The target is protein-L-isoaspartate O-methyltransferase.

Target sequence: MTSERTRRRMIDRLRENGIRDERVLAAMYEIPRHVFVDPALSSRAYDDTSLPLGHGQTISQPWTVARMSELLLADGRQPQKVLEIGTGCGYQTAVLARLIREVYSVERIGALLDRARMNLRTVKLVTPRLVHSDGRLGLIEAAPFDSILMAAAAPALSEELINQLAPGGRMVLPIGNEQEQYLWVVDKTAHGVNRTRYDAVKFVPLLPGKS

Starting binder: NAFEEILEDFRDEMANFFEDVEEYIKSIEEGEDDDEEENLEKLDALYDRFLSINRMYIKKLERELKKELQ

Predicted starting complex, target first:
């Protein structure tokens, strides 16, 4: 569980399941995922499965975290400033902080944001900027972002979020409903917005407001 | 009201920031990390985070003020 062997085994499985970006794999090896899960679930922390966080939320399975990170960095990209929508427990946030210099992360549920703060402190990451806010609004006060990663399912693309991307920026998000969702990569170019569909996934829905 | 919500969020983020500064100082005092370059990089990151928090929340207050004056 907390052993180096268990964490290495997670990384090996990610490679076997198609994750190619060794930077992402190295970052995920360094971040102790078990810190981010409920102690009662620690023995399952490194299984390739999502786990409950409470408040109707989940921590994404390791493969999904790796895949979204990989897509964000694909095509020779080196984003310097990223917005994560849906901080949750902070695990994806921590992985991003190993890969990208400026990480902003918004979470609508105050209790989850508080837990993310404590988790990031435990793993000694001081760089992420966590904000209690409605994720549908993005974070206009810190925009533009080189990349946006949404860790909750949206029914459609948001013009508001696309407008917060820098020129050449990329957004990675699940689009769909609770029965069928796919990861999409959205690239903002000089000539418009390109979108490409990738893997089937399952995220909780993006909900309005903050609590 | 919207101003009170912004100020409460600002206060909470600053409280969290100071807790992280305290942990950083404690790690220095206890000798947990003797890599001088890494410690200086963490200090720089904390400085940037302080500036970011203040900029973001002052801008939120400014935007809210402009709405009320219209």
């Amino acid at each position: 569980m907390t052993s180096e062997r268990t964490r290495r085994r997670m990384i090996d499985r990610l490679r076997e399941n198609g994750i190619r970006d060794e930077r992402v794999l190295a970052a995920m090896y360094e971040i102790p995922r078990h810190v981010f899960v409920d102690p009662a679930l620690s023995s399952r922390a490194y299984d390739d499965t999502s786990l409950p966080l409470g408040h109707g939320q989940t921590i994404s399975q390791p493969w999904t975290v790796a895949r979204m990170s990989e897509l964000l960095l694909a095509d020779g990209r080196q984003p310097q400033k990223v917005l994560e929508i849906g901080t949750g427990c902070g695990y994806q946030t921590a992985v991003l902080a190993r890969l990208i210099r400026e990480v902003y992360s918004v979470e609508r549920i105050g209790a989850l944001l508080d837990r993310a703060r404590m988790n990031l402190r435990t793993v000694k990451l001081v760089t992420p900027r966590l904000v209690h806010s409605d994720g549908r609004l993005g974070l206009i006060e810190a925009a533009p972002f080189d990349s946006i990663l949404m860790a909750a399912a949206a029914p459609a693309l948001s013009e508001e979020l696309i407008n917060q991307l820098a020129p050449g920026g990329r957004m990675v998000l699940p689009i769909g409903n609770e029965q069928e969702q796919y990861l999409w990569v959205v690239d903002k170019t000089a000539h418009g917005v390109n979108r490409t569909r990738y893997d089937a996934v399952k995220f909780v829905p993006l909900l309005p407001g903050k609590s | 009201n919207a101003f009170e919500e912004i100020l409460e969020d600002f206060r909470d983020e600053m409280a969290n920031f100071f807790e992280d500064v305290e942990e950083y100082i404690k790690s220095i005092e206890e000798g947990e990390d003797d890599d001088e370059e890494e410690n200086l990089e963490k200090l720089d990151a904390l400085y940037d985070r302080f500036l970011s928090i203040n900029r973001m929340y002052i801008k939120k207050l400014e935007r809210e003020l402009k709405k009320e004056l219209q």

Nothing here is measured: every structure and every effect on binding is a computed prediction.

R49, on the binder's second helix, hydrogen-bonds to the backbone of target V126. Is binding worse or better with R49->F? Worse, the prediction says. The phenylalanine lies against target T127 and R129, while binder D20 and D48 pick up contacts with target V126 and R129, respectively. The ring cannot donate a hydrogen bond, and these gains apparently do not cover the loss. R49 stays.

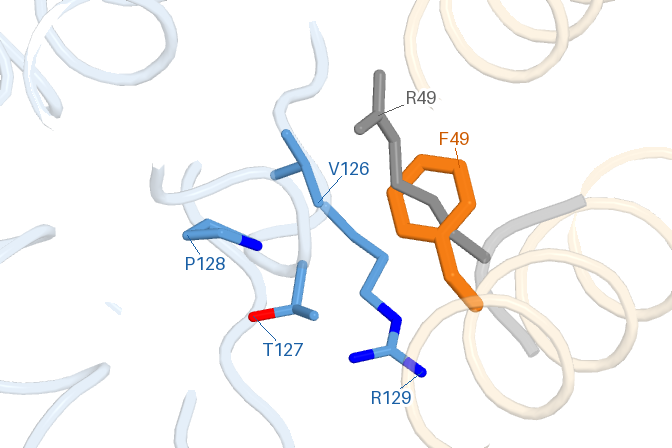
R49->F near target V126, T127, P128 and R129, with the old side chain gray, the new one orange and target residues blue. Each close-up shows one of several predicted models, with close polar atoms joined by dashes; some don't hold up in repeat predictions, and the text doesn't count them.

Binder E23, on the first helix, rests against target R121, while R55, on the second, has no lasting target contact. What does E23->D + R55->K do to target engagement? It is predicted to strengthen it. D23 forms a salt bridge with R121, and K55 still has no steady partner. The shorter acid may place its charge better, though the two replacements are not tested apart. Both are carried forward.

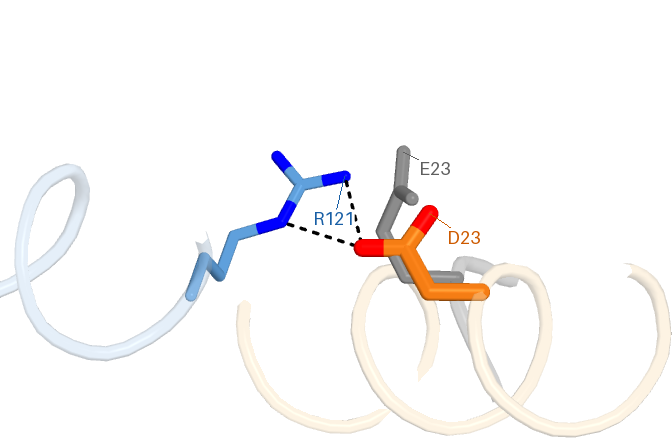
E23->D beside target R121.

On the binder's second helix, A45 only grazes target V126 and T127, while R49 bonds to the V126 backbone and leans on target R129. Does A45->Q + R49->W weaken binding? Yes, it is predicted to fall far below the best design so far. No reliable bound arrangement emerges, so there are no new contacts to read. Losing the arginine again is a plausible cause, but the glutamine may contribute. Neither is kept.

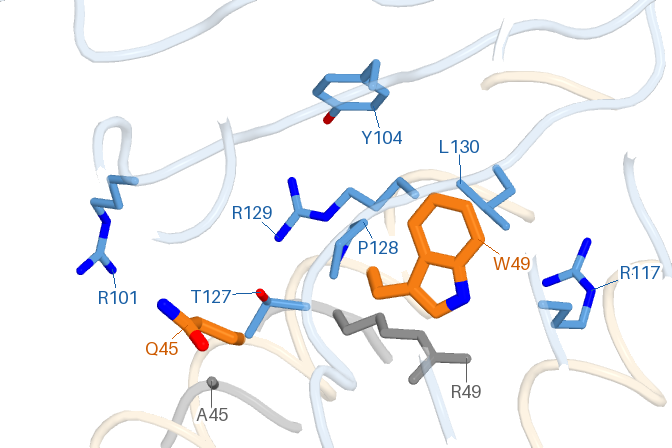
A45->Q + R49->W with target R101, Y104, R117 and T127 through L130.

Binder F17, on the first helix, makes no steady target contact, and L46, on the second, sits against target V126. Is binding worse or better with F17->H + L46->F? Much worse, as modelled. H17 stays out of the interface and F46 still meets V126, but packing is lost between binder K42 and V126, and between binder R63 and target E141. Histidine might disturb the binder's own core, or the larger F46 might shift the fit. The pair is dropped.

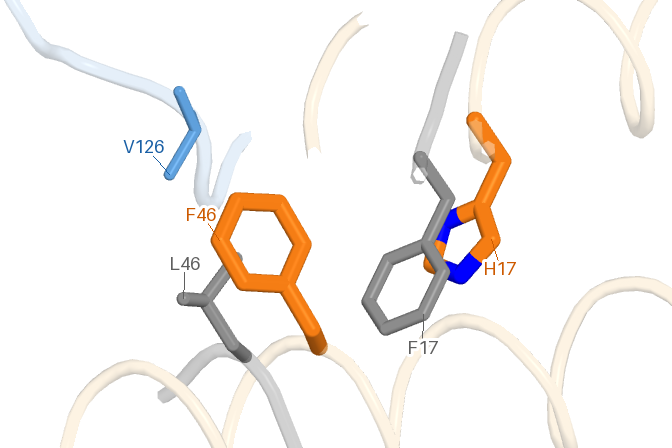
F17->H + L46->F with target V126.

K59, on the binder's second helix, lies against target E141. What follows for engagement from K59->N? Probably weaker engagement, by the prediction. Asparagine keeps touching E141 and even adds a hydrogen bond to its backbone, so the contacts do not explain the decline. K59 remains.

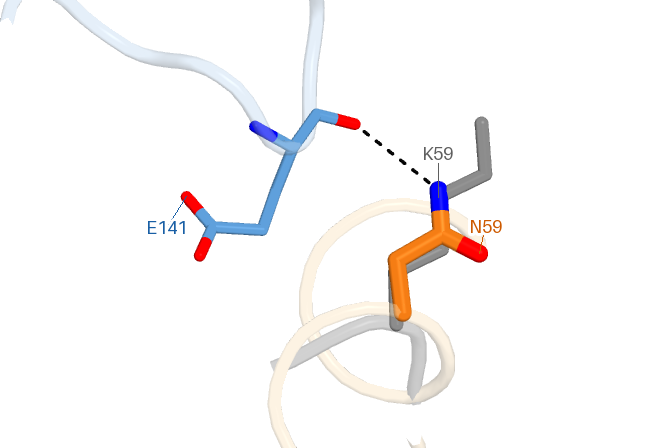
K59->N beside target E141.

D20, on the binder's first helix, forms a salt bridge with target R121. Does D20->K weaken binding? No, predicted binding looks about the same. Lysine trades the bridge for a hydrogen bond to the target's V126 backbone. Binder D9, E13 and R49 gain contacts, while K42, L46 and S52 lose some. The changes may roughly cancel, and D20 is retained.

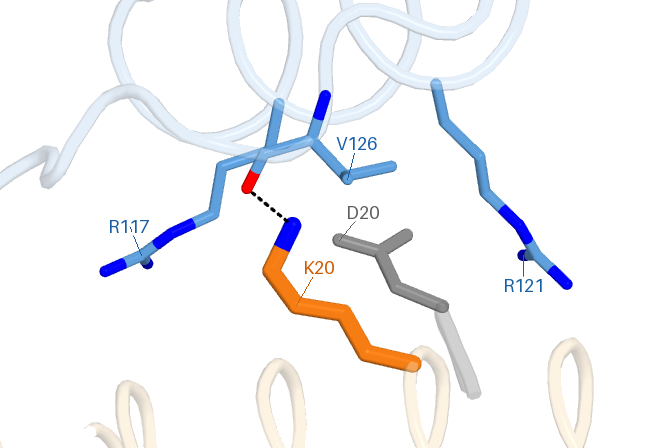
D20->K among target R117, R121 and V126.

S52, midway along the binder's second helix, holds target R129 through hydrogen bonds, including one involving backbone. Is binding worse or better with S52->M? Far worse in the prediction, which cannot place the binder with confidence. Methionine is longer and lacks the hydroxyl, so it probably crowds a close, polar contact. The serine stays.

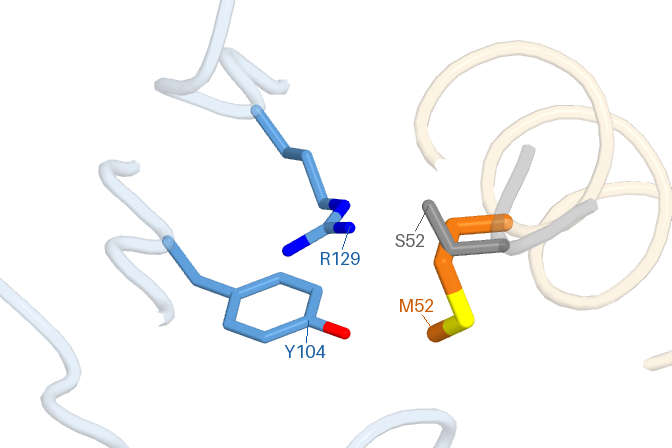
S52->M near target Y104 and R129.

N16, on the binder's first helix, touches target R117. What should we expect of engagement after N16->Y? Stronger engagement is predicted. Tyrosine lies against R117 and hydrogen-bonds to target D114. Binder E13 switches its salt bridge from target R129 to R117, while binder S52 loses its backbone bond with R129 and I53 stops touching that residue. An aromatic ring suits arginine's flat, charged end, and the hydroxyl can reach a nearby acid, a combination that likely explains the gain. Y16 joins the best design so far.

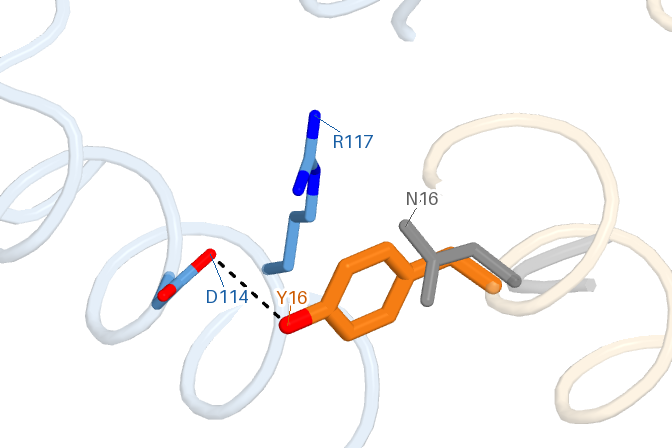
N16->Y beside target D114 and R117.

D9, early in the binder's first helix, makes a salt bridge with target K210. Does D9->I weaken binding? Yes, the computed loss is large. Isoleucine only brushes target H132 and K210. Binder Y16 gives up target D114 for the R117 backbone and R121, and binder D23 loses its bridge to R121. This suggests that the charge pair helps position the whole helix. D9 is kept.

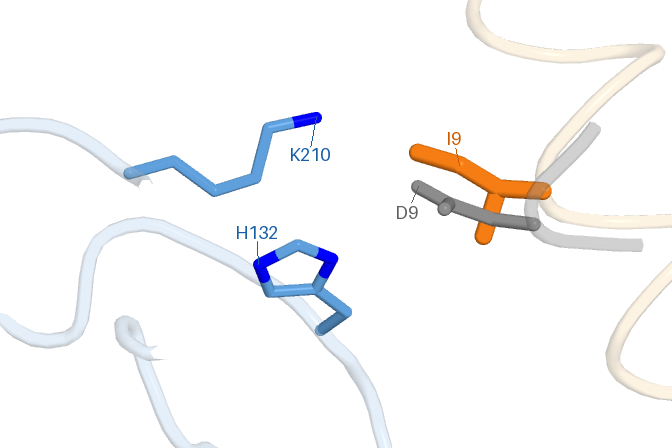
D9->I near target H132 and K210.

Binder Y16 bonds to target D114 and rests on R117, while L46, on the other helix, meets target V126. Is binding worse or better with Y16->I + L46->F? It is predicted to be much worse. The R117 and V126 contacts survive, but the bond to D114 goes. Binder E13 swings back from R117 to target R129, and binder D33 pairs with target K124. Losing the tyrosine may be responsible, yet F46 has now appeared in two poor pairs, so the blame cannot be assigned. Both are discarded.

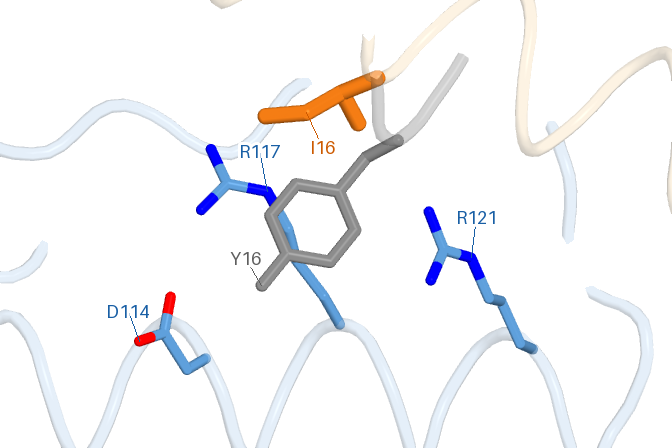
Y16->I with target D114, R117 and R121.

K60, on the binder's second helix, both presses against target E141 and forms a salt bridge with it. What is the consequence of K60->N for engagement? Much weaker engagement is expected. Asparagine still touches E141 but has no charge to offer, so the salt bridge is probably what matters here. The lysine stays.

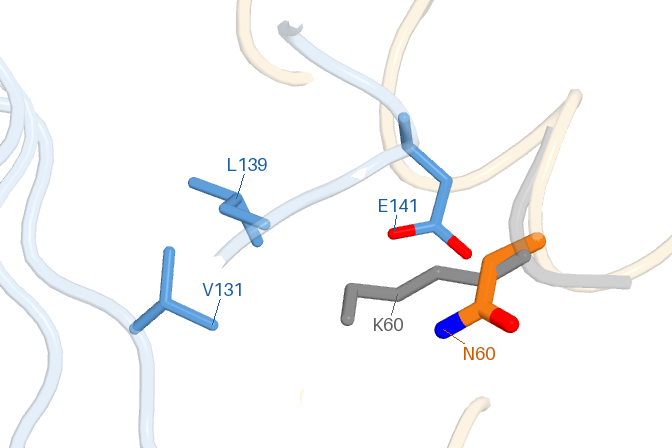
K60->N near target V131, L139 and E141.

Its neighbor on the binder, K59, touches target E141 without a salt bridge. Does K59->G weaken binding? No, modelled binding looks essentially unaffected. Glycine hardly reaches E141, while binder D20 gains contact with target V126, and binder S52 with target Y104 and R129. The lysine side chain thus seems dispensable, which leaves the cost of asparagine here unexplained. With no clear gain, K59 stays.

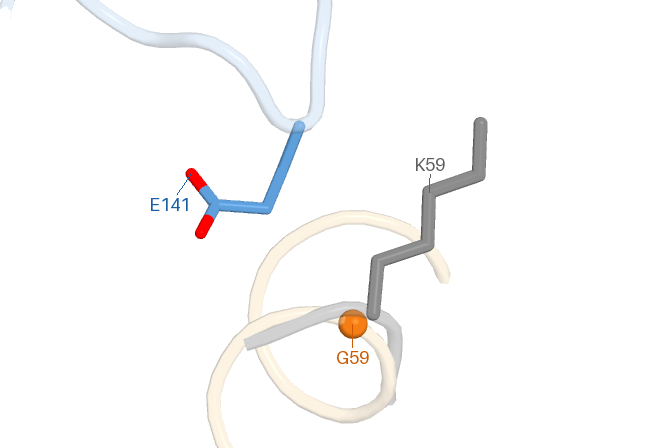
K59->G beside target E141.

D48, on the binder's second helix, makes a backbone hydrogen bond with target R129. Is binding worse or better with D48->Q? Neither; the prediction is about unchanged. Glutamine keeps the same bond, presumably because a backbone contact depends little on the side chain. The replacement is not adopted.

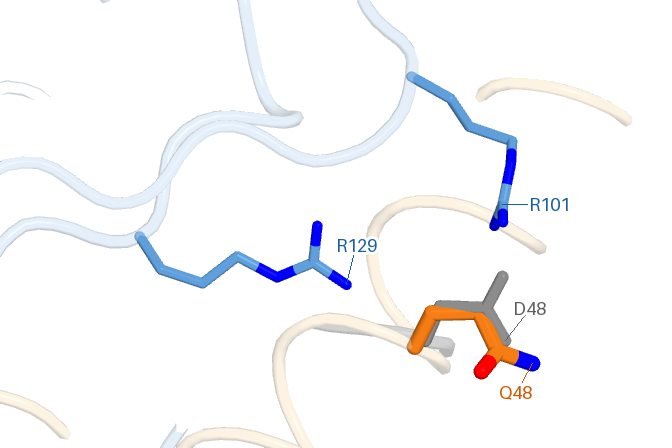
D48->Q near target R101 and R129.

Back on the binder's first helix, Y16 spans target D114 and R117. How should engagement respond to Y16->E? It is predicted to drop sharply, with no trustworthy bound structure. An acid might seem a good partner for R117, but it removes the ring and may be repelled by D114. Y16 is retained.

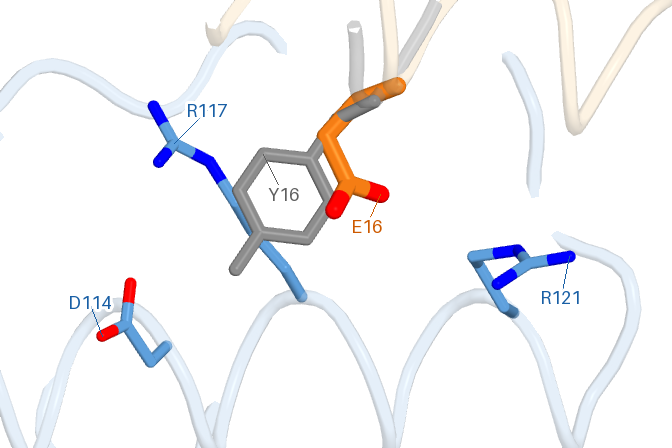
Y16->E with target D114, R117 and R121.

Take the same tyrosine, with its bond to target D114 and its contact with R117. Does Y16->L weaken binding? Yes, greatly, according to the prediction, and again the binder finds no dependable placement. Leucine is uncharged, so repulsion cannot be the whole story at this position. A greasy side chain is apparently no substitute for a ring with a polar tip. Tyrosine stays.

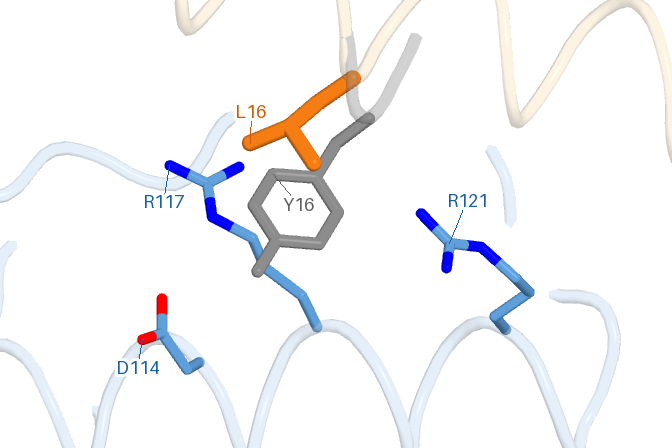
Y16->L with target D114, R117 and R121.

M56, on the binder's second helix, nestles against target V131 and L139. Is binding worse or better with M56->L? Better, as computed. Leucine keeps L139 and meets target Y104 in place of V131, while binder D20 gains a contact with target V126 and binder K42 loses one. The branched, less flexible side chain may fit this hydrophobic patch more snugly. L56 is carried forward.

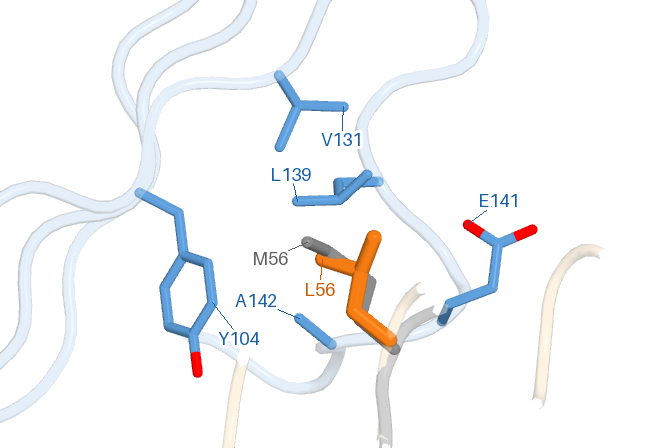
M56->L among target Y104, V131, L139, E141 and A142.

The best design from all the rounds carries N16->Y + E23->D + R55->K + M56->L. It is predicted to bind far better than the starting binder, with a confidently modelled interface.

Final binder: NAFEEILEDFRDEMAYFFEDVEDYIKSIEEGEDDDEEENLEKLDALYDRFLSINKLYIKKLERELKKELQ

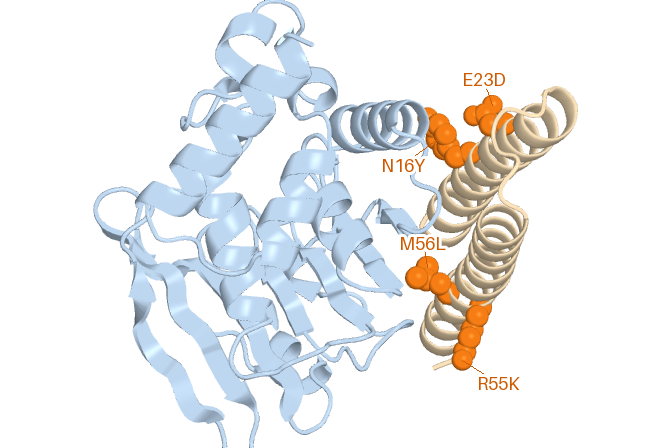
The final complex, with the target pale blue, the binder pale orange and side chains that differ from the start as orange spheres.

So what does this target want? On the binder's first helix, the predictions favor acids facing the target's positive charges: E5 and D9 toward K210, E13 toward R117, and E19 and D23 toward R121. Among them they favor tyrosine at binder position 16, lying on target R117 and bonding to D114.

On the second helix, they favor R49 for the target's V126 backbone, a small, polar S52 beside target R129, and leucine at 56 against target Y104 and L139. Binder L46 covers V126, while the positive K60 and R63 pair with target E141. Binder positions 20, 48 and 59 each tolerate a replacement without clear benefit.

The predictions argue against removing the charge at binder position 9 or 60, and against an aromatic ring at 49, methionine at 52, asparagine at 59, or an acidic or aliphatic side chain at 16. Phenylalanine at 46 also deserves caution, though it is never tested alone.